# A nanobody against a regulator of ribonuclease activity B domain

The starting design was a nanobody (VHH) of 126 residues, modelled with its three binding loops laid across the strands of its target, a regulator of ribonuclease activity B domain-containing protein from Pseudomonadota. All structures and binding outcomes described here were computed, not measured.

Target sequence: MAVLDVLIATAVSDTDLLRKLDAQGDRFSVPRDVEFLLKSPSADKATVVADFINDHQYGVAIAQGSEDSPSVLVVVNMAIEQHAIQSVSGFMACVCELFGLDYDGWGCVVQAART

Starting nanobody: QVQLVETGGGLVQPGGSLRLSCTASGFTFDYYYMNWVRQAPGKGLEWLSGISGISGTTYYADSVKGRFTISRDNAKNTLYLQMNSLQPDDTAVYFCAKSPPLRGSRENPGYGMAYWGQGTQVTVSS

Predicted starting complex, target first:
């Protein structure tokens, strides 16, 4: 898959998730722990990418999963206004393309307004 | 190997208080959402409260909001639940649980929990 196709698909998925969060009443400006999952073909690659992310403070990264299903979990405490989350999500997608991982997207707990 | 051990349960009178503890090992405790759930006799699991690893943001079910307080001490790999104003309906086995990686939007961090302890019994009776 060409890098542009991956980045476009990522941006579409990010927008779709933001629409779902908005429909649930999320206040995007409230920081929360956002989790990004990077699927790896090997434990060695997961470790290299986790170390890179940690060493340069792009987030807190943990190499995890089984030998058959290695991954990197990246946690970033951040607000999710569109420019912020799409920049970080796009960065994760680019790192995955450069290192041969598969970017599996992100998730968080809804930060709803009090009712 | 993930291990979670709950302690602090017991018998208490209505209106009383208890503090539950959960000691974690076998994973990097600091980074994961942690939860308290309970199971009353003959009932299903009920999610009560969760707390994020990095920010320490707390979440509560409506049934316990205002009465229960979740906290964590990452240096001790320990999760806590302070339970006040206990009533007979709070009688249950209480479990702590580790959240899996979160995907998409979630109303609470307790979705899809795969690892939990043996539980600790809380009994609220006159």
């Amino acid at each position: 898959m060409a890098v542009l196709d991956v980045l476009i698909a990522t941006a579409v998925s990010d927008t779709d998730l933001l629409r779902k969060l908005d429909a649930q009443g999320d206040r995007f400006s409230v920081p929360r722990d956002v989790e990004f999952l990077l699927k790896s073909p090997s434990a060695d690659k997961a470790t290299v990418v986790a170390d890179f992310i940690n060493d340069h403070q792009y987030g807190v990264a943990i190499a995890q999963g089984s030998e058959d299903s290695p991954s990197v979990l990246v946690v970033v405490n951040m607000a999710i206004e569109q420019h912020a989350i799409q920049s970080v999500s796009g960065f994760m997608a680019c790192v995955c393309e450069l290192f041969g991982l598969d970017y599996d997207g992100w998730g968080c707990v809804v930060q709803a307004a009090r009712t | 190997q993930v291990q979670l051990v709950e302690t602090g349960g017991g018998l208490v009178q209505p209106g009383g208080s208890l503090r539950l503890s959960c000691t974690a090992s076998g994973f990097t405790f600091d980074y994961y959402y942690m939860n308290w759930v309970r199971q009353a006799p003959g009932k299903g699991l009920e999610w009560l409260s969760g707390i994020s690893g990095i920010s320490g943001t707390t979440y509560y079910a409506d049934s316990v909001k205002g009465r229960f307080t979740i906290s964590r001490d990452n240096a001790k790999n320990t999760l806590y639940l302070q339970m006040n104003s206990l009533q007979p309906d709070d009688t249950a086995v209480y479990f702590c649980a580790k959240s899996p990686p979160l995907r998409g939007s979630r109303e609470n961090p307790g979705y899809g929990m795969a690892y939990w302890g043996q539980g600790t019994q809380v009994t609220v009776s006159s």

Residues are numbered sequentially along each chain, without an antibody numbering scheme.

In CDR1, Tyr31 lay against target Val60 and Ile62, while Tyr32 hydrogen-bonded to target Gln64. CDR2 gathered around target Asp33. CDR3 ran alongside the target's C-terminal stretch, where binder Gly104 and Arg106 made backbone-to-backbone hydrogen bonds spanning target Trp106, Cys108 and Val110. Beside this pairing, binder Arg103 formed a salt bridge with target Asp104, and binder Ser105 reached a helix.

Each round applied an edit to the baseline, the best design up to that point.

## Round 1: proline 109 to tryptophan

Changing proline 109 to tryptophan in CDR3 made predicted binding far weaker. The proline had rested against target Val109, and the variant could not be placed reliably on the target. Tryptophan is much larger and lacks proline's restraint on the backbone, so crowding or a changed loop shape may have been responsible. The starting design remained the baseline.

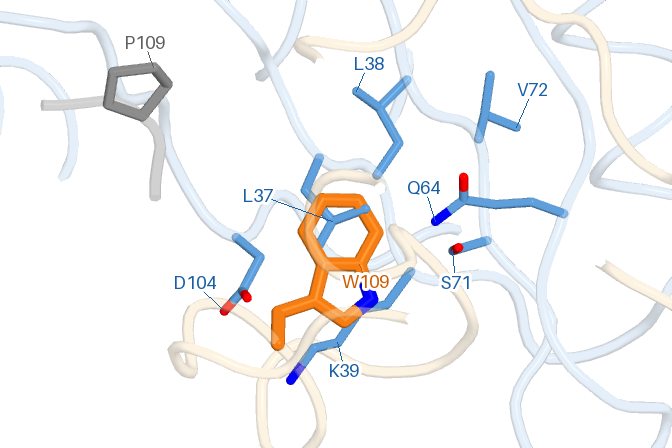
Proline 109 (gray) to tryptophan (orange), overlaid on the earlier pose, with target residues including Leu37, Lys39 and Asp104 in blue. Dashes in these pictures mark polar contacts in a single prediction; a bond that most other predictions lack is treated as absent in the text.

## Round 2: glycine 104 to lysine

The CDR3 edit of glycine 104 to lysine was predicted to be severely damaging and was dropped. Glycine had paired with the backbone of target Trp106 and Cys108; with lysine, no dependable complex emerged. Such a close approach of main chains probably left little room for a side chain.

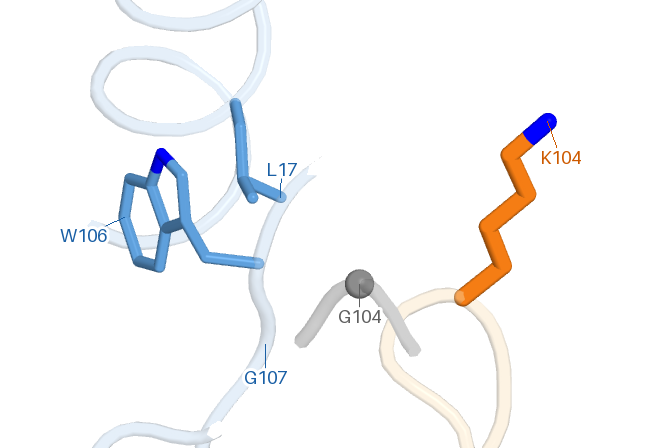
Glycine 104 to lysine, with target Leu17, Trp106 and Gly107.

## Round 3: glutamate 107 to aspartate

Shortening glutamate 107 to aspartate in CDR3 gave a poorer predicted binder, and the baseline stood. The glutamate had only grazed target Gln24, Val109 and Val110, yet the variant's placement was uncertain. The charge was preserved, and those faint contacts did not explain the loss.

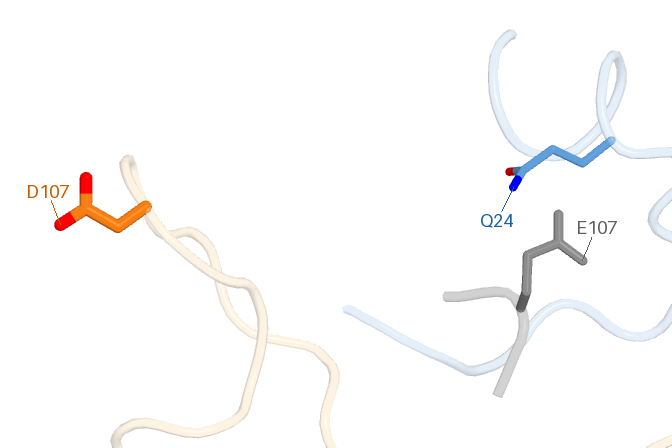
Glutamate 107 to aspartate, overlaid on the earlier pose, with target Gln24.

## Round 4: serine 105 to methionine

Changing serine 105 to methionine in CDR3 was predicted to strengthen binding. Serine had touched Leu21 and hydrogen-bonded to Gln24 on the target helix. Methionine gave up that bond but nestled among target Lys20, Leu21, Gln24 and Val110. Its long, flexible, nonpolar side chain plausibly filled the space between the helix and the C-terminal stretch, burying enough surface to outweigh the lost bond.

Elsewhere, binder Tyr31 gained a hydrogen bond to the backbone of target Ala61, binder Arg106 met target Val109, and binder Tyr33 lost its packing against target Asp33. This variant became the baseline.

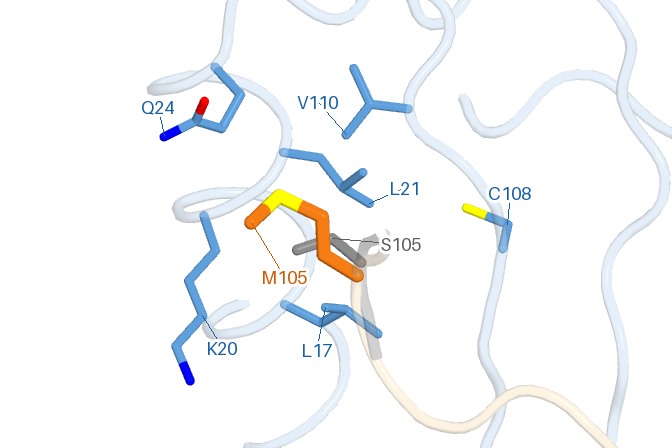
Serine 105 to methionine, with target residues including Lys20, Leu21, Gln24 and Val110.

## Round 5: asparagine 108 to aspartate

The edit of asparagine 108 to aspartate in CDR3 was predicted to be tolerated, with essentially no change. Both residues merely brushed target Val109, suggesting that this peripheral position could accept a charge on a polar side chain of similar shape. The baseline kept its asparagine.

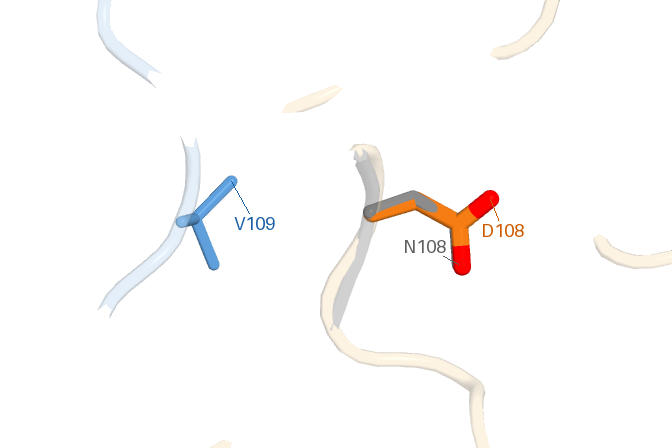
Asparagine 108 to aspartate, with target Val109.

## Round 6: arginine 103 to leucine

Predicted binding was much weaker after the CDR3 edit of arginine 103 to leucine, which was not kept. Arginine had lain against target Asp104 and Gly105, engaging the aspartate through a salt bridge and a hydrogen bond to its backbone. A leucine side chain can supply neither, which may be why the variant had no credible binding arrangement.

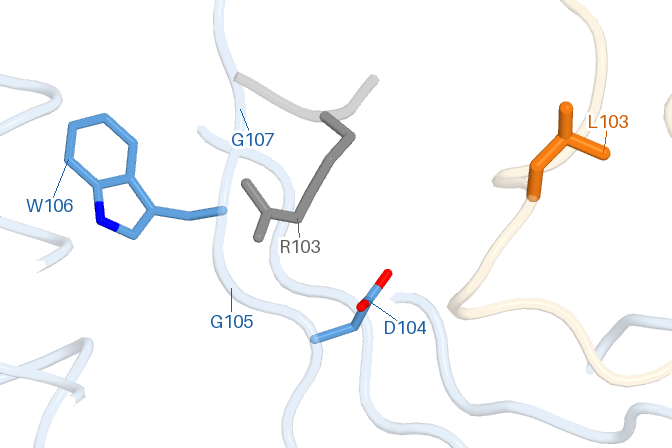
Arginine 103 to leucine, overlaid on the earlier pose, with target Asp104, Gly105, Trp106 and Gly107.

## Round 7: arginine 103 to histidine

Changing arginine 103 to histidine gave a far poorer predicted binder, so arginine stayed. Histidine still touched target Asp104 and hydrogen-bonded to its backbone, but the salt bridge was gone. In CDR1, Thr28 also lost contact with target Ile62, and Tyr31 with target Ala61. Together with the leucine result, this pointed to a need for arginine's reach and positive charge, since histidine is shorter and usually neutral.

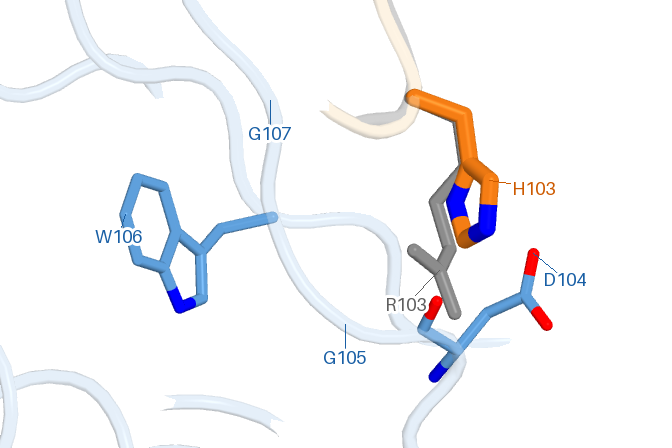
Arginine 103 to histidine, with target Asp104, Gly105, Trp106 and Gly107.

## Round 8: asparagine 108 to leucine

The edit of asparagine 108 to leucine was predicted to weaken binding greatly and was set aside. Leucine skimmed target Val109 just as asparagine had, so the contacts offered no explanation. Given that aspartate was tolerated, the loop may have depended on a small polar residue here; both asparagine and aspartate suit turns that leucine adopts less readily.

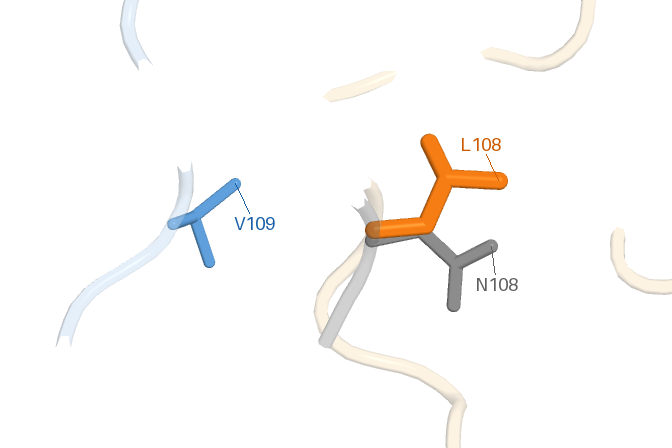
Asparagine 108 to leucine, with target Val109.

## Round 9: proline 109 to serine

After the edit of proline 109 to serine, the nanobody was predicted to bind far worse, and proline was retained. In place of a complex with the ring against target Val109, there was no well-defined fit. Because serine is small, bulk alone could not account for the sensitivity of this position.

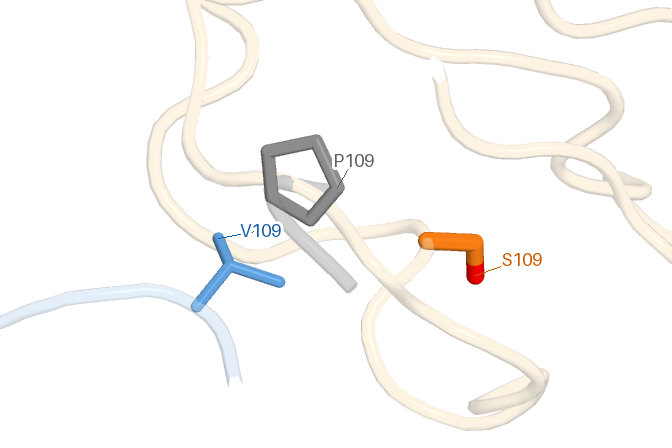
Proline 109 to serine, overlaid on the earlier pose, with target Val109.

## Round 10: proline 109 to aspartate

Changing proline 109 to aspartate was predicted to be highly damaging, leaving the baseline unchanged. The edit put a charge where the nonpolar ring had met target Val109, and the variant's position was unresolved. Aromatic, small polar and acidic replacements had all fared badly, suggesting that proline's rigidity, its compact nonpolar surface or both were needed.

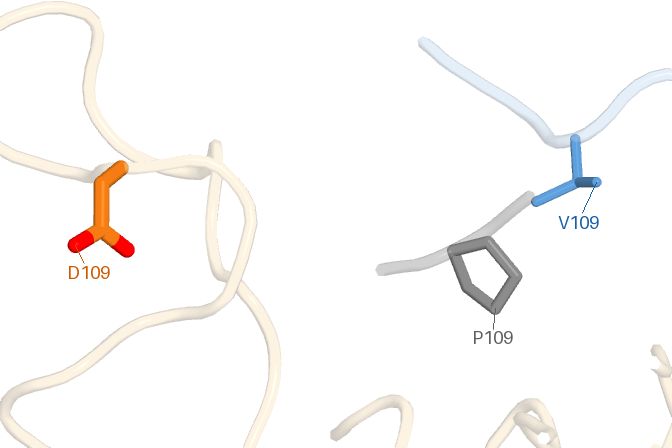
Proline 109 to aspartate, overlaid on the earlier pose, with target Val109.

## Round 11: proline 101 to glutamine

The CDR3 edit of proline 101 to glutamine made predicted binding much weaker and was discarded. Proline had sat against Leu73 on a target strand, whereas the variant yielded no trustworthy complex. A flexible polar amide was probably a poor substitute for a rigid ring beside leucine.

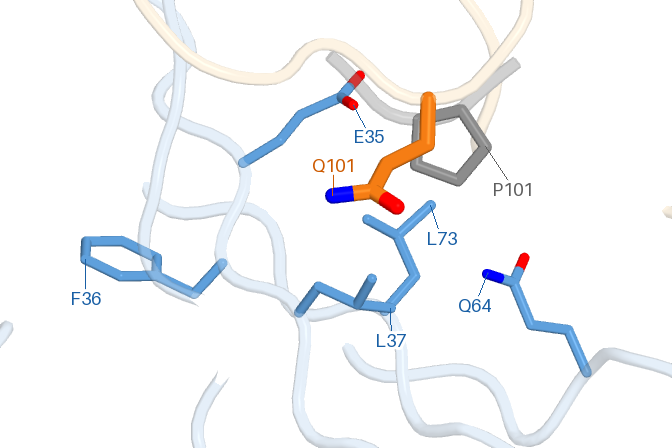
Proline 101 to glutamine, with target residues including Glu35, Leu37 and Leu73.

## Round 12: methionine 105 to aspartate

Changing methionine 105 to aspartate produced a much poorer predicted binder, so methionine was kept. It had spanned target Lys20, Leu21, Gln24 and Val110, while the aspartate variant could not be positioned with any certainty. A short carboxylate is costly to remove from water, and the nearby target lysine apparently did not compensate. The order of methionine, then serine, then aspartate was consistent with a site that rewarded nonpolar contact.

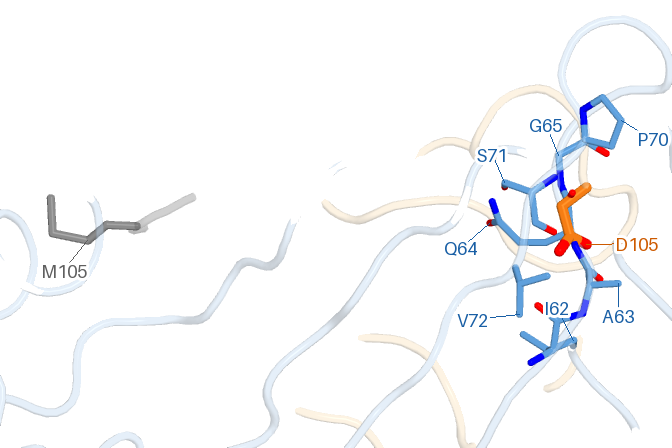
Methionine 105 to aspartate, overlaid on the earlier pose, with target residues including Ile62, Gln64 and Val72.

## Round 13: isoleucine 54 to lysine

In CDR2, the edit of isoleucine 54 to lysine was predicted to weaken binding sharply and was not carried forward. Isoleucine had covered Val60 and Val75 on the target's strands. No convincing fit was obtained with lysine, probably because a flexible, charged side chain suited this hydrophobic patch less well than a branched hydrocarbon.

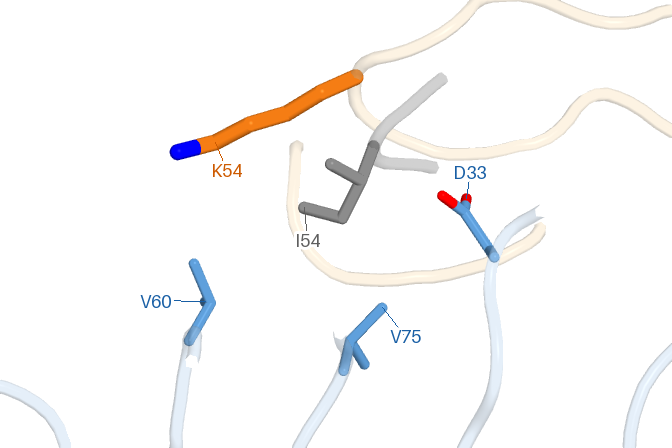
Isoleucine 54 to lysine, with target Asp33, Val60 and Val75.

## Round 14: glutamate 107 to phenylalanine

With the edit of glutamate 107 to phenylalanine, the design was predicted to bind far worse, and the baseline held. The ring made fuller contact with target Gln24 than glutamate had, and binder Tyr33 regained its packing against target Asp33. However, binder Tyr31 lost its hydrogen bond to target Ala61, and binder Arg106 its contact with target Val109. Closer local packing thus came with changes across the interface. Since aspartate had also done worse, glutamate's combination of length and charge may have mattered.

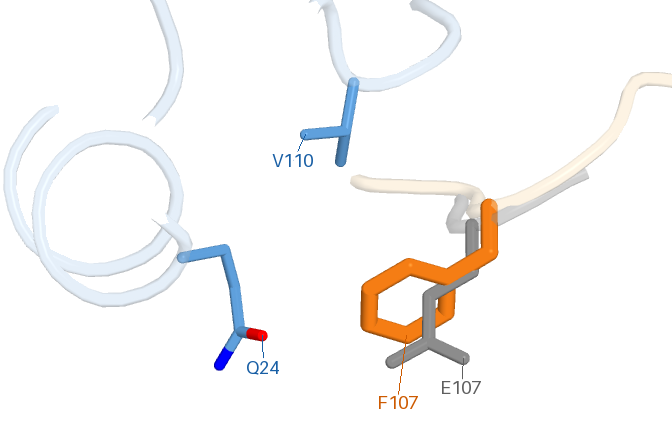
Glutamate 107 to phenylalanine, with target Gln24 and Val110.

## Round 15: proline 100 to glutamate

The CDR3 edit of proline 100 to glutamate was predicted to be advantageous. Both residues made only glancing contact with target Glu35, so no direct interaction explained the gain. The neighboring binder Pro101 now reached target Leu37, while binder Tyr33 and Arg106 lost their packing against target Val109. Releasing the backbone at position 100 may have let the loop settle differently. The new baseline carried both Glu100 and Met105.

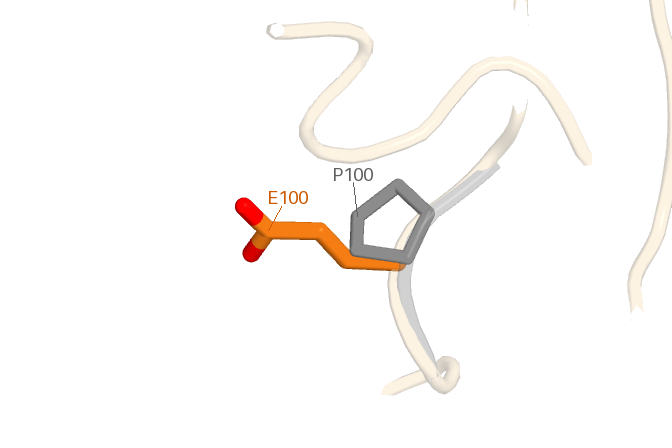
Proline 100 to glutamate, with no target residue near enough to be drawn.

## Round 16: proline 101 to glutamate

Predicted binding was far weaker on changing proline 101 to glutamate, and the edit was dropped. In this baseline the proline lay against target Leu37 and Leu73; the variant had no reliable placement. As with glutamine, a flexible polar side chain seemed ill suited to this nonpolar surface. The same substitution had opposite predicted effects at adjacent prolines, of which only Pro101 was seated on the target.

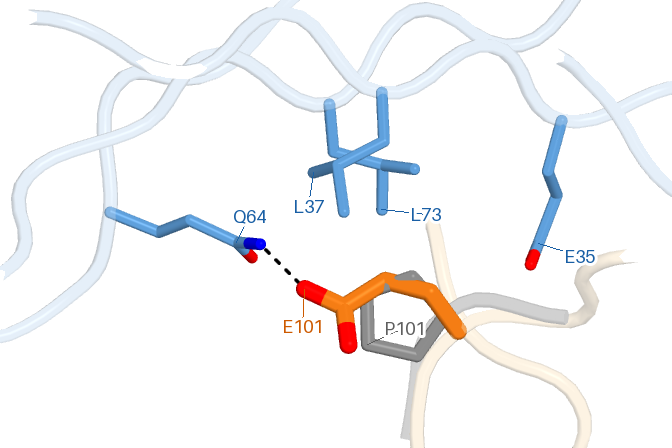
Proline 101 to glutamate, with target Glu35, Leu37, Gln64 and Leu73.

## Round 17: tyrosine 31 to asparagine

Changing tyrosine 31 to asparagine in CDR1 was predicted to be very damaging, so tyrosine remained. It had stretched over target Val60, Ala61 and Ile62 and hydrogen-bonded to the alanine's backbone. Asparagine kept only the contact with target Ile62, and binder Pro101 lost touch with target Leu37. The small amide presumably lacked the breadth and reach to cover this strand.

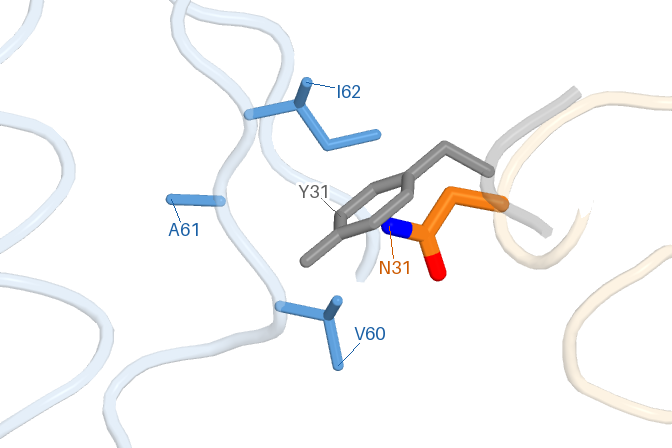
Tyrosine 31 to asparagine, with target Val60, Ala61 and Ile62.

## Round 18: glycine 104 to valine

The edit of glycine 104 to valine gave a far poorer predicted binder and was not adopted. Where glycine had bonded to the main chain of target Trp106 and Cys108, valine left the binding arrangement in doubt. A compact nonpolar residue had fared badly, as had the long, charged lysine, supporting the inference that this position needed glycine's small size or backbone freedom.

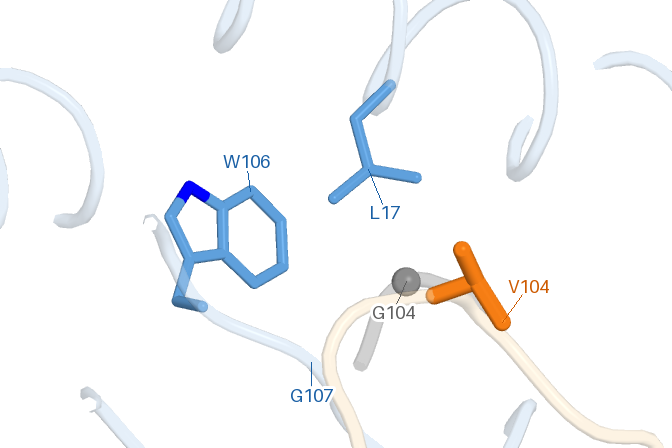
Glycine 104 to valine, with target Leu17, Trp106 and Gly107.

## The resulting design

The best design of the series combined serine 105 to methionine with proline 100 to glutamate. It was predicted to bind far better than the starting nanobody, and its interface was modelled with confidence.

Final nanobody: QVQLVETGGGLVQPGGSLRLSCTASGFTFDYYYMNWVRQAPGKGLEWLSGISGISGTTYYADSVKGRFTISRDNAKNTLYLQMNSLQPDDTAVYFCAKSEPLRGMRENPGYGMAYWGQGTQVTVSS

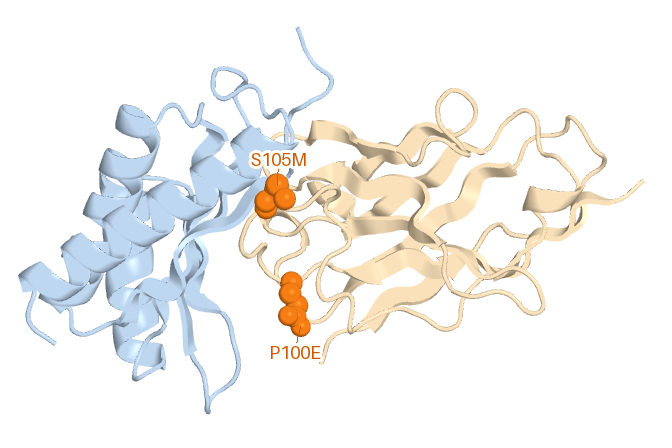
The whole final complex, with the target pale blue, the binder pale orange and the side chains that differ from the start as orange spheres.

## What this target wants from a binder

The predictions favored a CDR3 that paired its backbone with target Trp106, Cys108 and Val110, with glycine at binder position 104 permitting the close approach. On either side, they favored a long cation, Arg103, facing target Asp104, and a flexible nonpolar residue, Met105, against the target helix.

Nonpolar contacts supported this core: binder Pro101 on target Leu37 and Leu73, binder Pro109 on target Val109, the branched binder Ile54 on target Val60 and Val75, and the aromatic binder Tyr31 along target Val60 to Ile62. Hydrogen bonds from binder Ser52 and Ser55 to target Asp33, from binder Tyr32 to target Gln64 and from binder Tyr59 to target Gln111 also featured in the final model, although no edit tested them.

At the margins of the binder's interface, the predictions preferred glutamate to proline at 100, glutamate to aspartate or phenylalanine at 107, and a small polar residue at 108. They argued against adding a side chain at binder position 104, removing the charge at 103, replacing the prolines at 101 and 109, shrinking the aromatic residue at 31, or placing charged groups on the target's nonpolar patches.